Redesigning a minibinder for a bacterial four helix bundle

The target was a bacterial four helix bundle protein.

Target sequence: MKHAFDYEKLDCYRLAVSVNRWFSRAGFPRGRSHLRDQGLRASDSVVCNIAEGCSKKGTVVGKSNLLTALGSAGECCAVLDCVSLSGSVEQQEKLRRIGAMLFKMSN

Starting binder: MKEIKKLFKKIEKALKEAGLTDALNIVFEFRKAVFEVLEEYKNTDDEDEKKAVKKQLKRIEKELKSRLKLVEDYKKN

This is the structural model for those sequences.
């Protein structure tokens, strides 16, 4: 099989999976489970839309997938801004890197 | 399209009022990217492509509504 991912896409996908796993394991305070669910759903969207966008590279449809991933990464950041958790700063840095890669790929 | 523009306005206002400057800058960059895709969408004549892109724009709209609620709830607390 030919190498299907360029370096930037592979790193972006791996970072997105890492953030997704963090959300699935994160201990949100009692009464804040809605924010965990919101963040987890957004992080699922980042992963899935990177994969779909990469499979449709060079098309407006693929760009729209990457745009959805970019928005979902922003939503993950917003959730972490609204709750102060151990490790959240590291995840926000990962999300900023994901966002920069997605912005570059969608232009 | 008009609804997405309205949602961006509301989110940006709420973020300014909450003093969340870094989040506001992220939203500014996202808005720019969204409008670039909107322009490309206007120029797409293929109905299947148009439908697929419209589906993604609807997802973005839903995400913006959710983010607006999140920021507004944060402001109240």
């Amino acid at each position: 099989m030919k190498h299907a991912f360029d370096y930037e896409k592979l790193d972006c996908y791996r970072l997105a999976v890492s953030v997704n796993r963090w959300f699935s394991r994160a201990g949100f305070p009692r009464g804040r489970s809605h924010l965990r669910d919101q963040g987890l759903r957004a992080s699922d969207s980042v992963v899935c839309n990177i994969a779909e966008g990469c499979s449709k590279k060079g098309t407006v449809v693929g760009k729209s997938n990457l745009l959805t991933a970019l928005g979902s990464a922003g939503e993950c950041c917003a959730v972490l801004d609204c709750v102060s958790l151990s490790g959240s700063v590291e995840q926000q840095e990962k999300l900023r890197r994901i966002g920069a890669m997605l912005f570059k790929m969608s232009n | 399209m008009k609804e997405i523009k309205k949602l961006f306005k509301k989110i940006e206002k709420a973020l300014k009022e909450a003093g969340l400057t870094d989040a506001l800058n992220i939203v500014f960059e996202f808005r720019k990217a969204v409008f670039e895709v909107l322009e490309e969408y206007k120029n797409t004549d293929d109905e299947d492509e148009k439908k697929a892109v419209k589906k993604q724009l609807k997802r973005i709209e839903k995400e913006l509504k959710s983010r607006l609620k999140l920021v507004e709830d944060y402001k109240k607390n």

All structures and binding effects described here were computed, and none was measured.

The first design changed the binder's third helix with R59->H and I60->Q, and was predicted to bind far worse than the start. R59 had only grazed target N49 and T68, while I60 had rested against target L67 and T68. With no reliable pose for the variant, a polar group on that partly greasy patch was only a suspected cause. Both mutations were dropped.

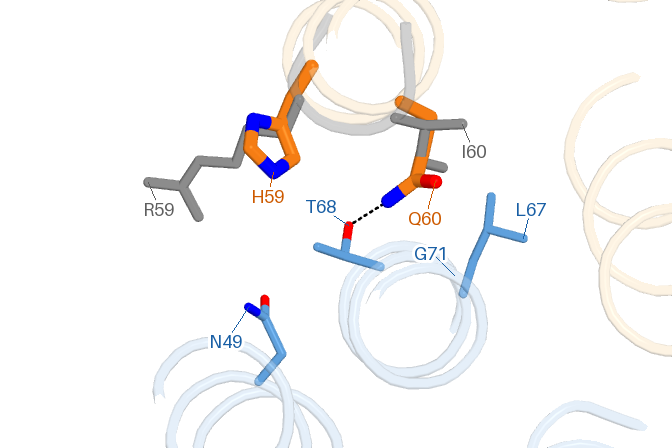
I60->Q and R59->H near target N49, L67, T68 and G71, with old side chains gray, new ones orange and target residues blue. The close-ups each come from a single predicted structure, whose polar contacts are dashed; the text goes by what most predictions agree on, which may be fewer bonds.

In the model, N25->E with E63->Q left the binder far better at binding. Binder E63 had sat close to target E75, two negative charges together. Neutral Q63 instead hydrogen bonded to target S72 and the backbone of T68, and lay against G71. Position 25 made no lasting contact either way, so trading repulsion for hydrogen bonds was the likelier explanation. This became the best design so far.

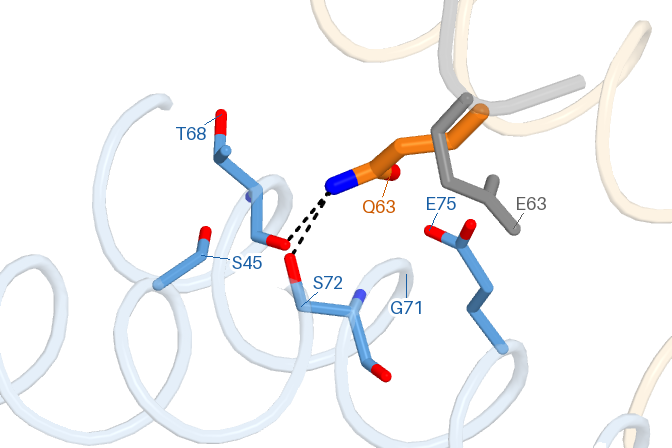
E63->Q with target S45, T68, G71, S72 and E75.

For L70->N with D73->S, the computed result was a large loss against the best design so far. The binder's L70 had nestled against target Q38, A78, V79 and C82, whereas asparagine just brushed A78. Position 73 had no stable contact before or after, which pointed to the lost hydrophobic packing. Neither mutation was kept.

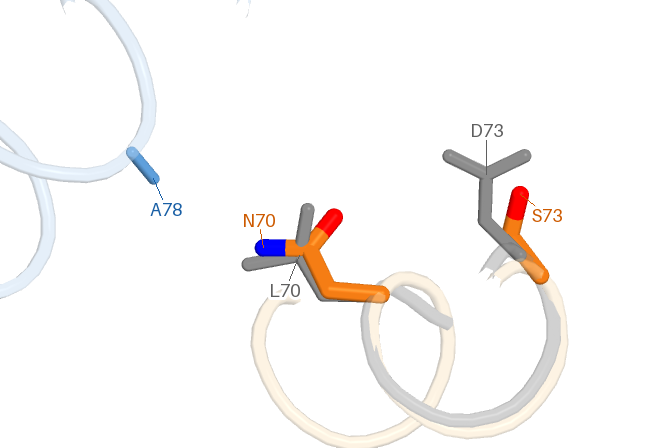
L70->N and D73->S near target A78, with the old binder laid onto the new pose.

The I26->D and R67->S variant was predicted to bind far worse and was discarded. In the binder's second helix, I26 had leaned on target R96, but aspartate held no contact despite its opposite charge. Binder R67 had covered target G74, while the short serine hardly reached E75. Either loss of packing could have been responsible.

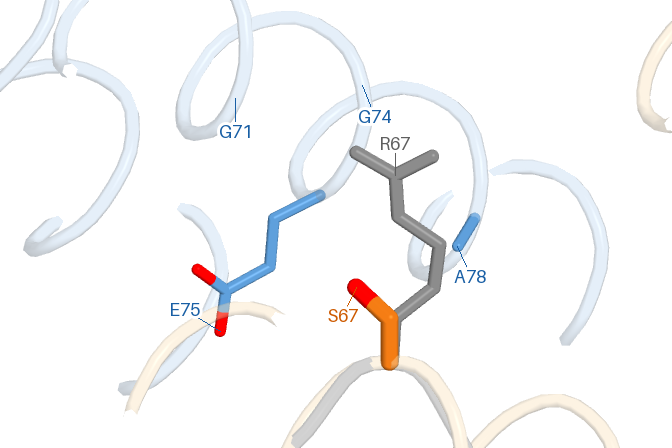
R67->S with target G71, G74, E75 and A78.

A33->E with V34->Q appeared in the model to leave the binder far worse at binding, and was also rejected. A33 had touched target F103, and V34 had skimmed target L67. No dependable pose emerged, though polar side chains would plausibly be a poor match for these greasy neighbors.

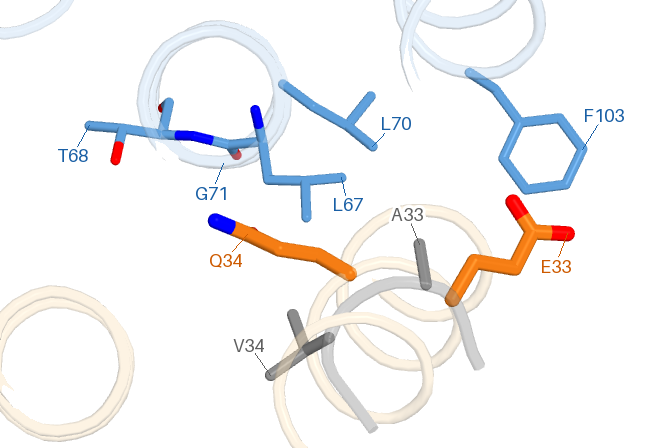
V34->Q and A33->E near target L67, T68, L70, G71 and F103.

Predicted binding for V34->A with R67->I showed a gain. Though smaller than valine, A34 packed properly against target L67, and the binder's I67 rested on target E75 rather than G74. Elsewhere, binder L20 reached target D81 and binder D22 reached target Q92, while a few other contacts faded. The binder may have settled a little differently, and neither mutation could be credited alone. This became the best design so far.

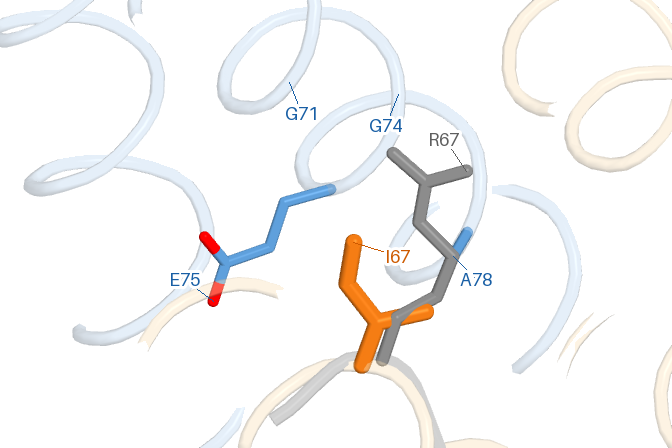
R67->I with target G71, G74, E75 and A78.

The D22->Q and E25->R variant was expected to bind about as well as the best design so far. By now, both binder acids formed salt bridges with target R96. The mutations removed these and set R25 beside a like charge, but Q22 also ended a repulsion with target D81 and made a backbone hydrogen bond to it. The effects may have offset each other, and the pair was not adopted.

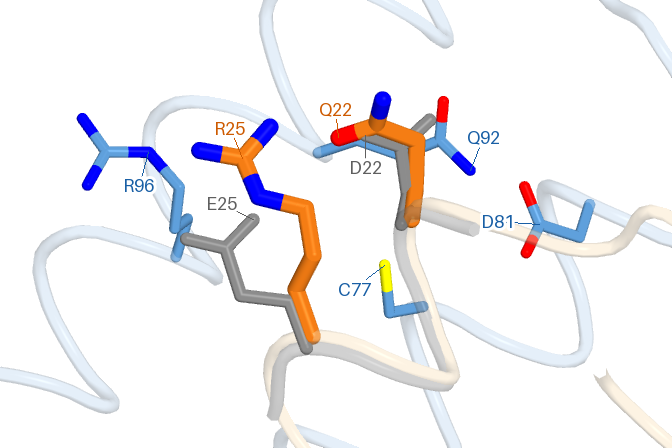
D22->Q and E25->R with target C77, D81, Q92 and R96.

In the model, L20->F with A33->V made the binder better at binding. In a binder loop, F20 kept leucine's contact with target D81 and added C82. Where A33 had touched only target F103, valine also met L67, L70 and S106, and binder E36 gained a salt bridge to target K63. Fuller coverage of nonpolar surface probably helped, and both mutations entered the best design so far.

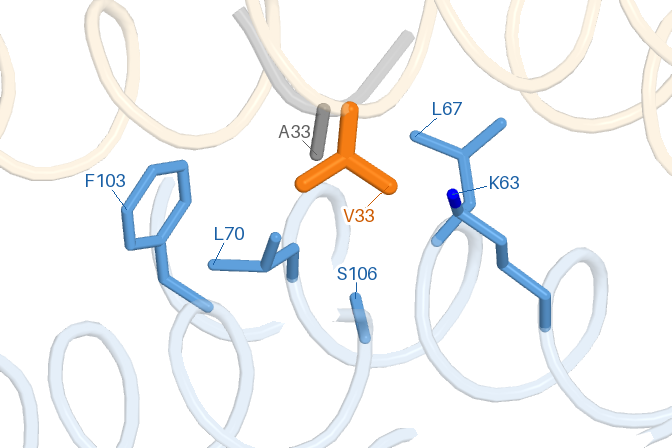
A33->V with target K63, L67, L70, F103 and S106.

For Q56->N with R59->M, the computed result was parity with the best design so far. Binder Q56 had touched target S64 and hydrogen bonded to T68, while the shorter asparagine bonded to S64 itself. Position 59 stayed on the fringe of the interface. One hydrogen bond seemed to substitute for another, and neither mutation was retained.

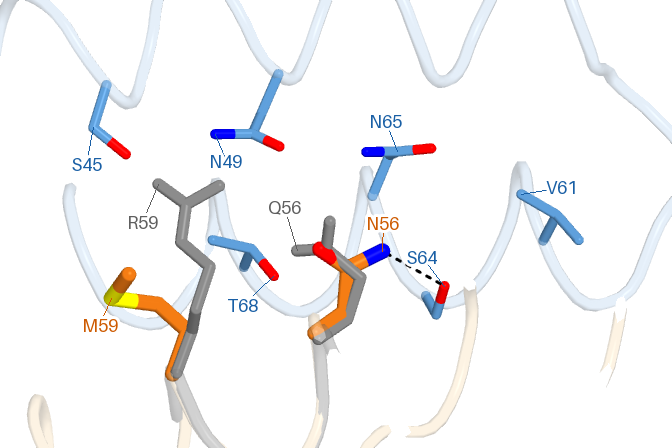
Q56->N and R59->M with target S45, N49, V61, S64, N65 and T68.

The E29->I and F30->M variant was predicted to bind about equally well and was set aside. Binder I29 gave up glutamate's hydrogen bond to the backbone of target A100, but added target L70 and G99 to its contact with F103. Binder M30 kept target L70 and G71 and lost L67. New packing may have compensated for the lost interactions.

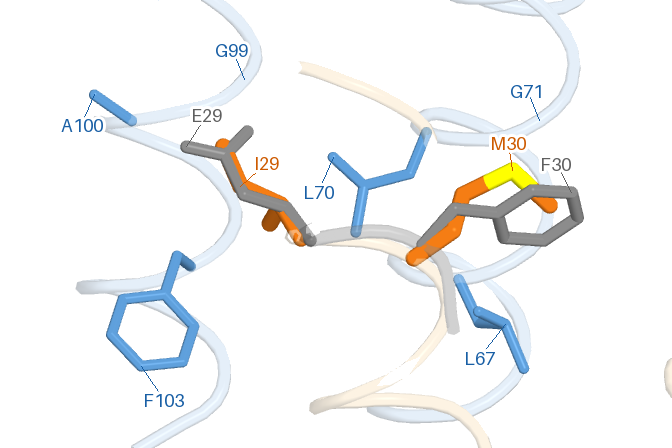
E29->I and F30->M with target L67, L70, G71, G99, A100 and F103.

F30->M with N77->Q left modelled binding essentially unchanged. Methionine again missed target L67, while binder I26 picked up target L70. At the binder's tip, Q77 hydrogen bonded to target R32 where asparagine had no lasting partner, with no evident net benefit. The pair was not kept.

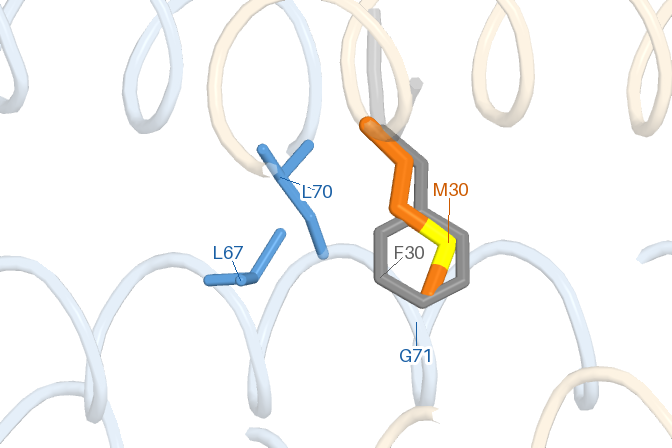
F30->M with target L67, L70 and G71.

Predicted binding for F30->M with A52->E was level with the best design so far, which stayed in place. This time methionine preserved phenylalanine's contacts with target L67, L70 and G71. Binder E52 touched target V61 as alanine had, suggesting room there for a longer, charged side chain.

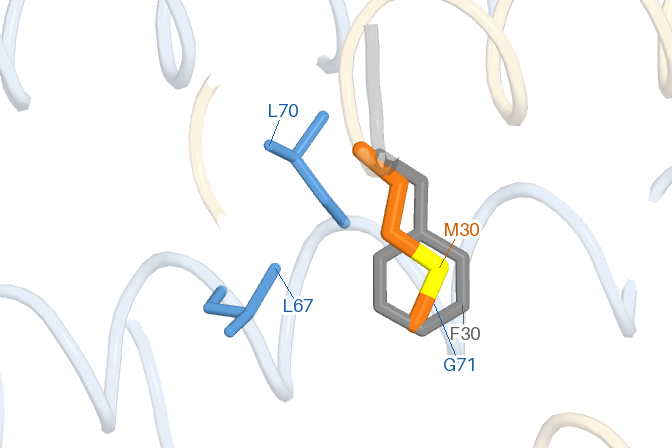
F30->M with target L67, L70 and G71.

The F30->M and Q56->N variant was also expected to bind about as well, and was not carried forward. M30 lay against target L70 and G71 without L67, and N56 again moved its hydrogen bond from target T68 to S64. Binder position 30 evidently accepted a flexible hydrophobic side chain in place of a ring.

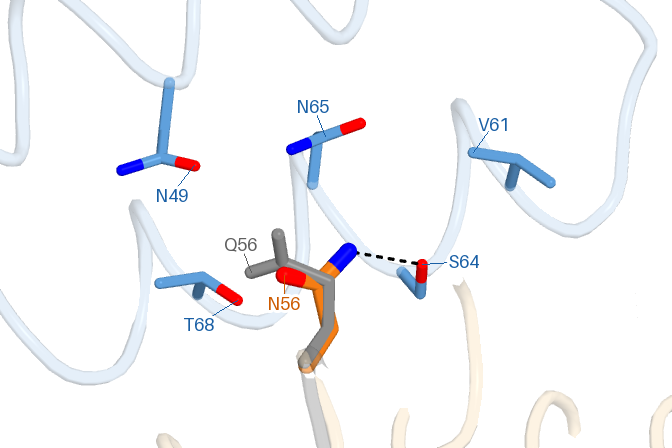
Q56->N with target N49, V61, S64, N65 and T68.

In the model, A23->W with K32->E left the binder worse at binding. Binder A23 had fitted against target C77 and A78. Tryptophan added target G74 and a hydrogen bond to D81, but binder D22 lost its packing on target Q92 and R96. Position 32 touched target F103 either way. The bulky ring may have displaced its neighbor despite making more contacts itself, and both mutations were dropped.

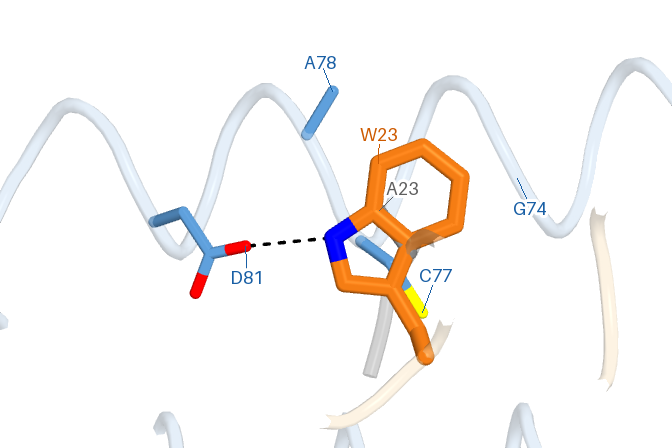
A23->W with target G74, C77, A78 and D81.

For F20->M with E25->K, the prediction was a tie with the best design so far. Binder M20 kept target D81 but lost C82, and K25 replaced the salt bridge to target R96 with a like charge. The contacts did not explain why this cost so little. Neither mutation was adopted.

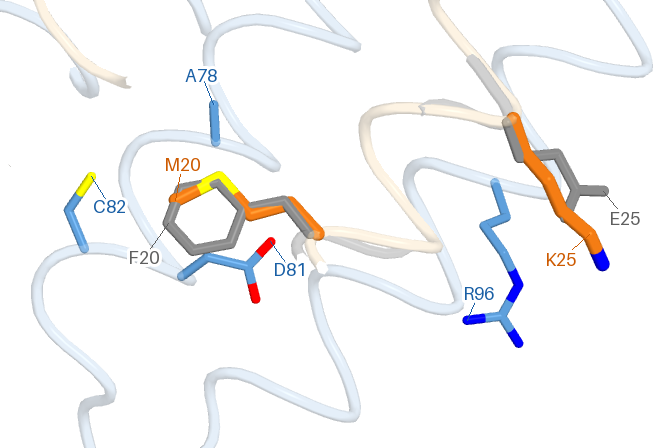
F20->M and E25->K with target A78, D81, C82 and R96.

The A23->F and V53->Q variant was predicted to bind far worse and was rejected. It put a large ring where alanine had met target C77 and A78, and a polar group where valine had packed against target V60, V61 and S64. Crowding or a polarity mismatch could have been at fault, but there was no trustworthy pose to inspect.

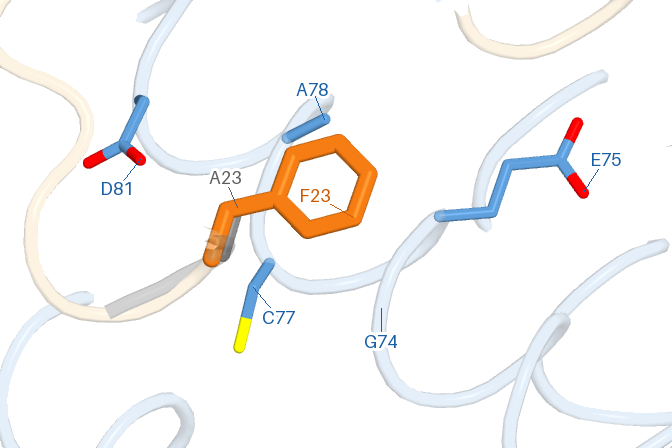
A23->F near target G74, E75, C77, A78 and D81.

E36->V with Y74->I weakened the modelled binding. Binder E36 had formed a salt bridge with target K63, whereas valine only grazed K63 and N107. Binder I74 still touched target C82 as tyrosine had. The missing charge pair was the more visible cause, although the smaller side chain at 74 may have contributed. The pair was discarded.

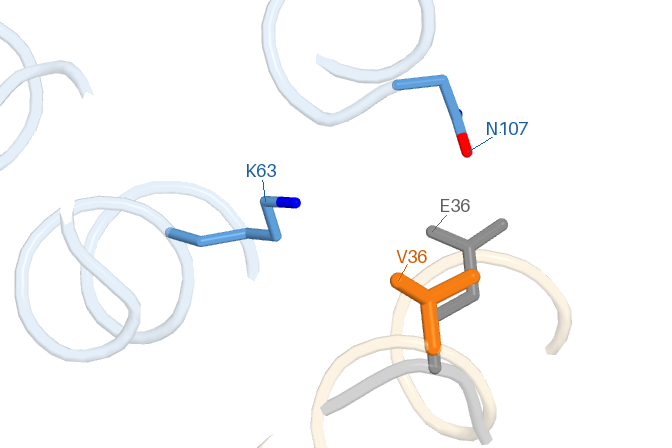
E36->V with target K63 and N107.

For D22->K with K32->G, computed binding stayed on a par with the best design so far. Binder K22 kept target Q92 and shed both the repulsion with D81 and the salt bridge with R96, perhaps an even trade. Binder G32 lost contact with target F103. These mutations were not kept either.

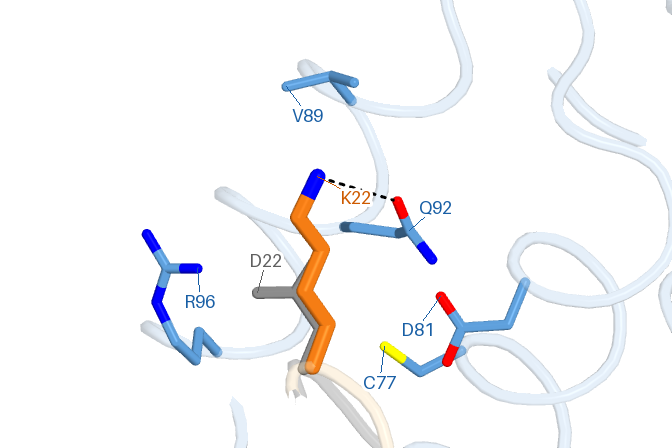
D22->K with target C77, D81, V89, Q92 and R96.

The best design overall carried L20->F, N25->E, A33->V, V34->A, E63->Q and R67->I. It was predicted to bind far better than the start, with a confidently modelled interface.

Final binder: MKEIKKLFKKIEKALKEAGFTDALEIVFEFRKVAFEVLEEYKNTDDEDEKKAVKKQLKRIEKQLKSILKLVEDYKKN

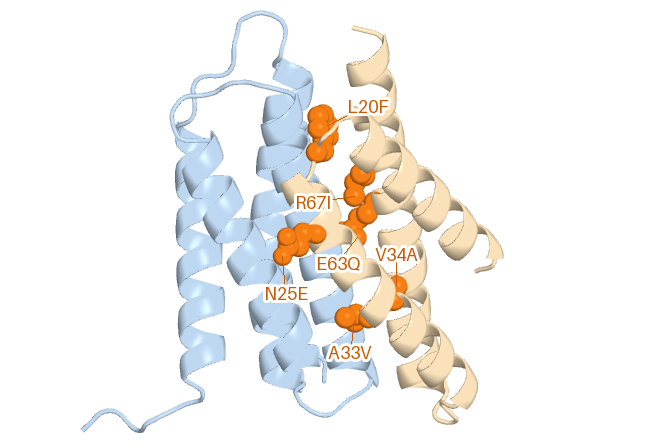
The whole final complex, with the target pale blue, the binder pale orange and side chains that differ from the start as orange spheres.

The predictions favored a largely hydrophobic face on the binder's second and third helices, though every mutation was tested in a pair, so single-position lessons remain inferences. Around target L67, L70 and F103, they favored phenylalanine or methionine at binder position 30, valine at 33, alanine at 34 and isoleucine at 60. The binder's I26 against target C77, L95 and R96, its V53 against target V60 and V61, and its L70 against target A78, V79 and C82 extended that face. Isoleucine suited binder position 67, phenylalanine or methionine suited 20, and position 23 did best kept small.

Among polar contacts, the predictions favored a neutral hydrogen bonder at binder position 63, an amide at 56 and an acid at 36 facing target K63. The salt bridges from binder positions 22 and 25 to target R96 appeared dispensable. The changes to avoid, on these predictions, were an acid at 63 beside target E75, a large ring at 23, and polar replacements within the hydrophobic face.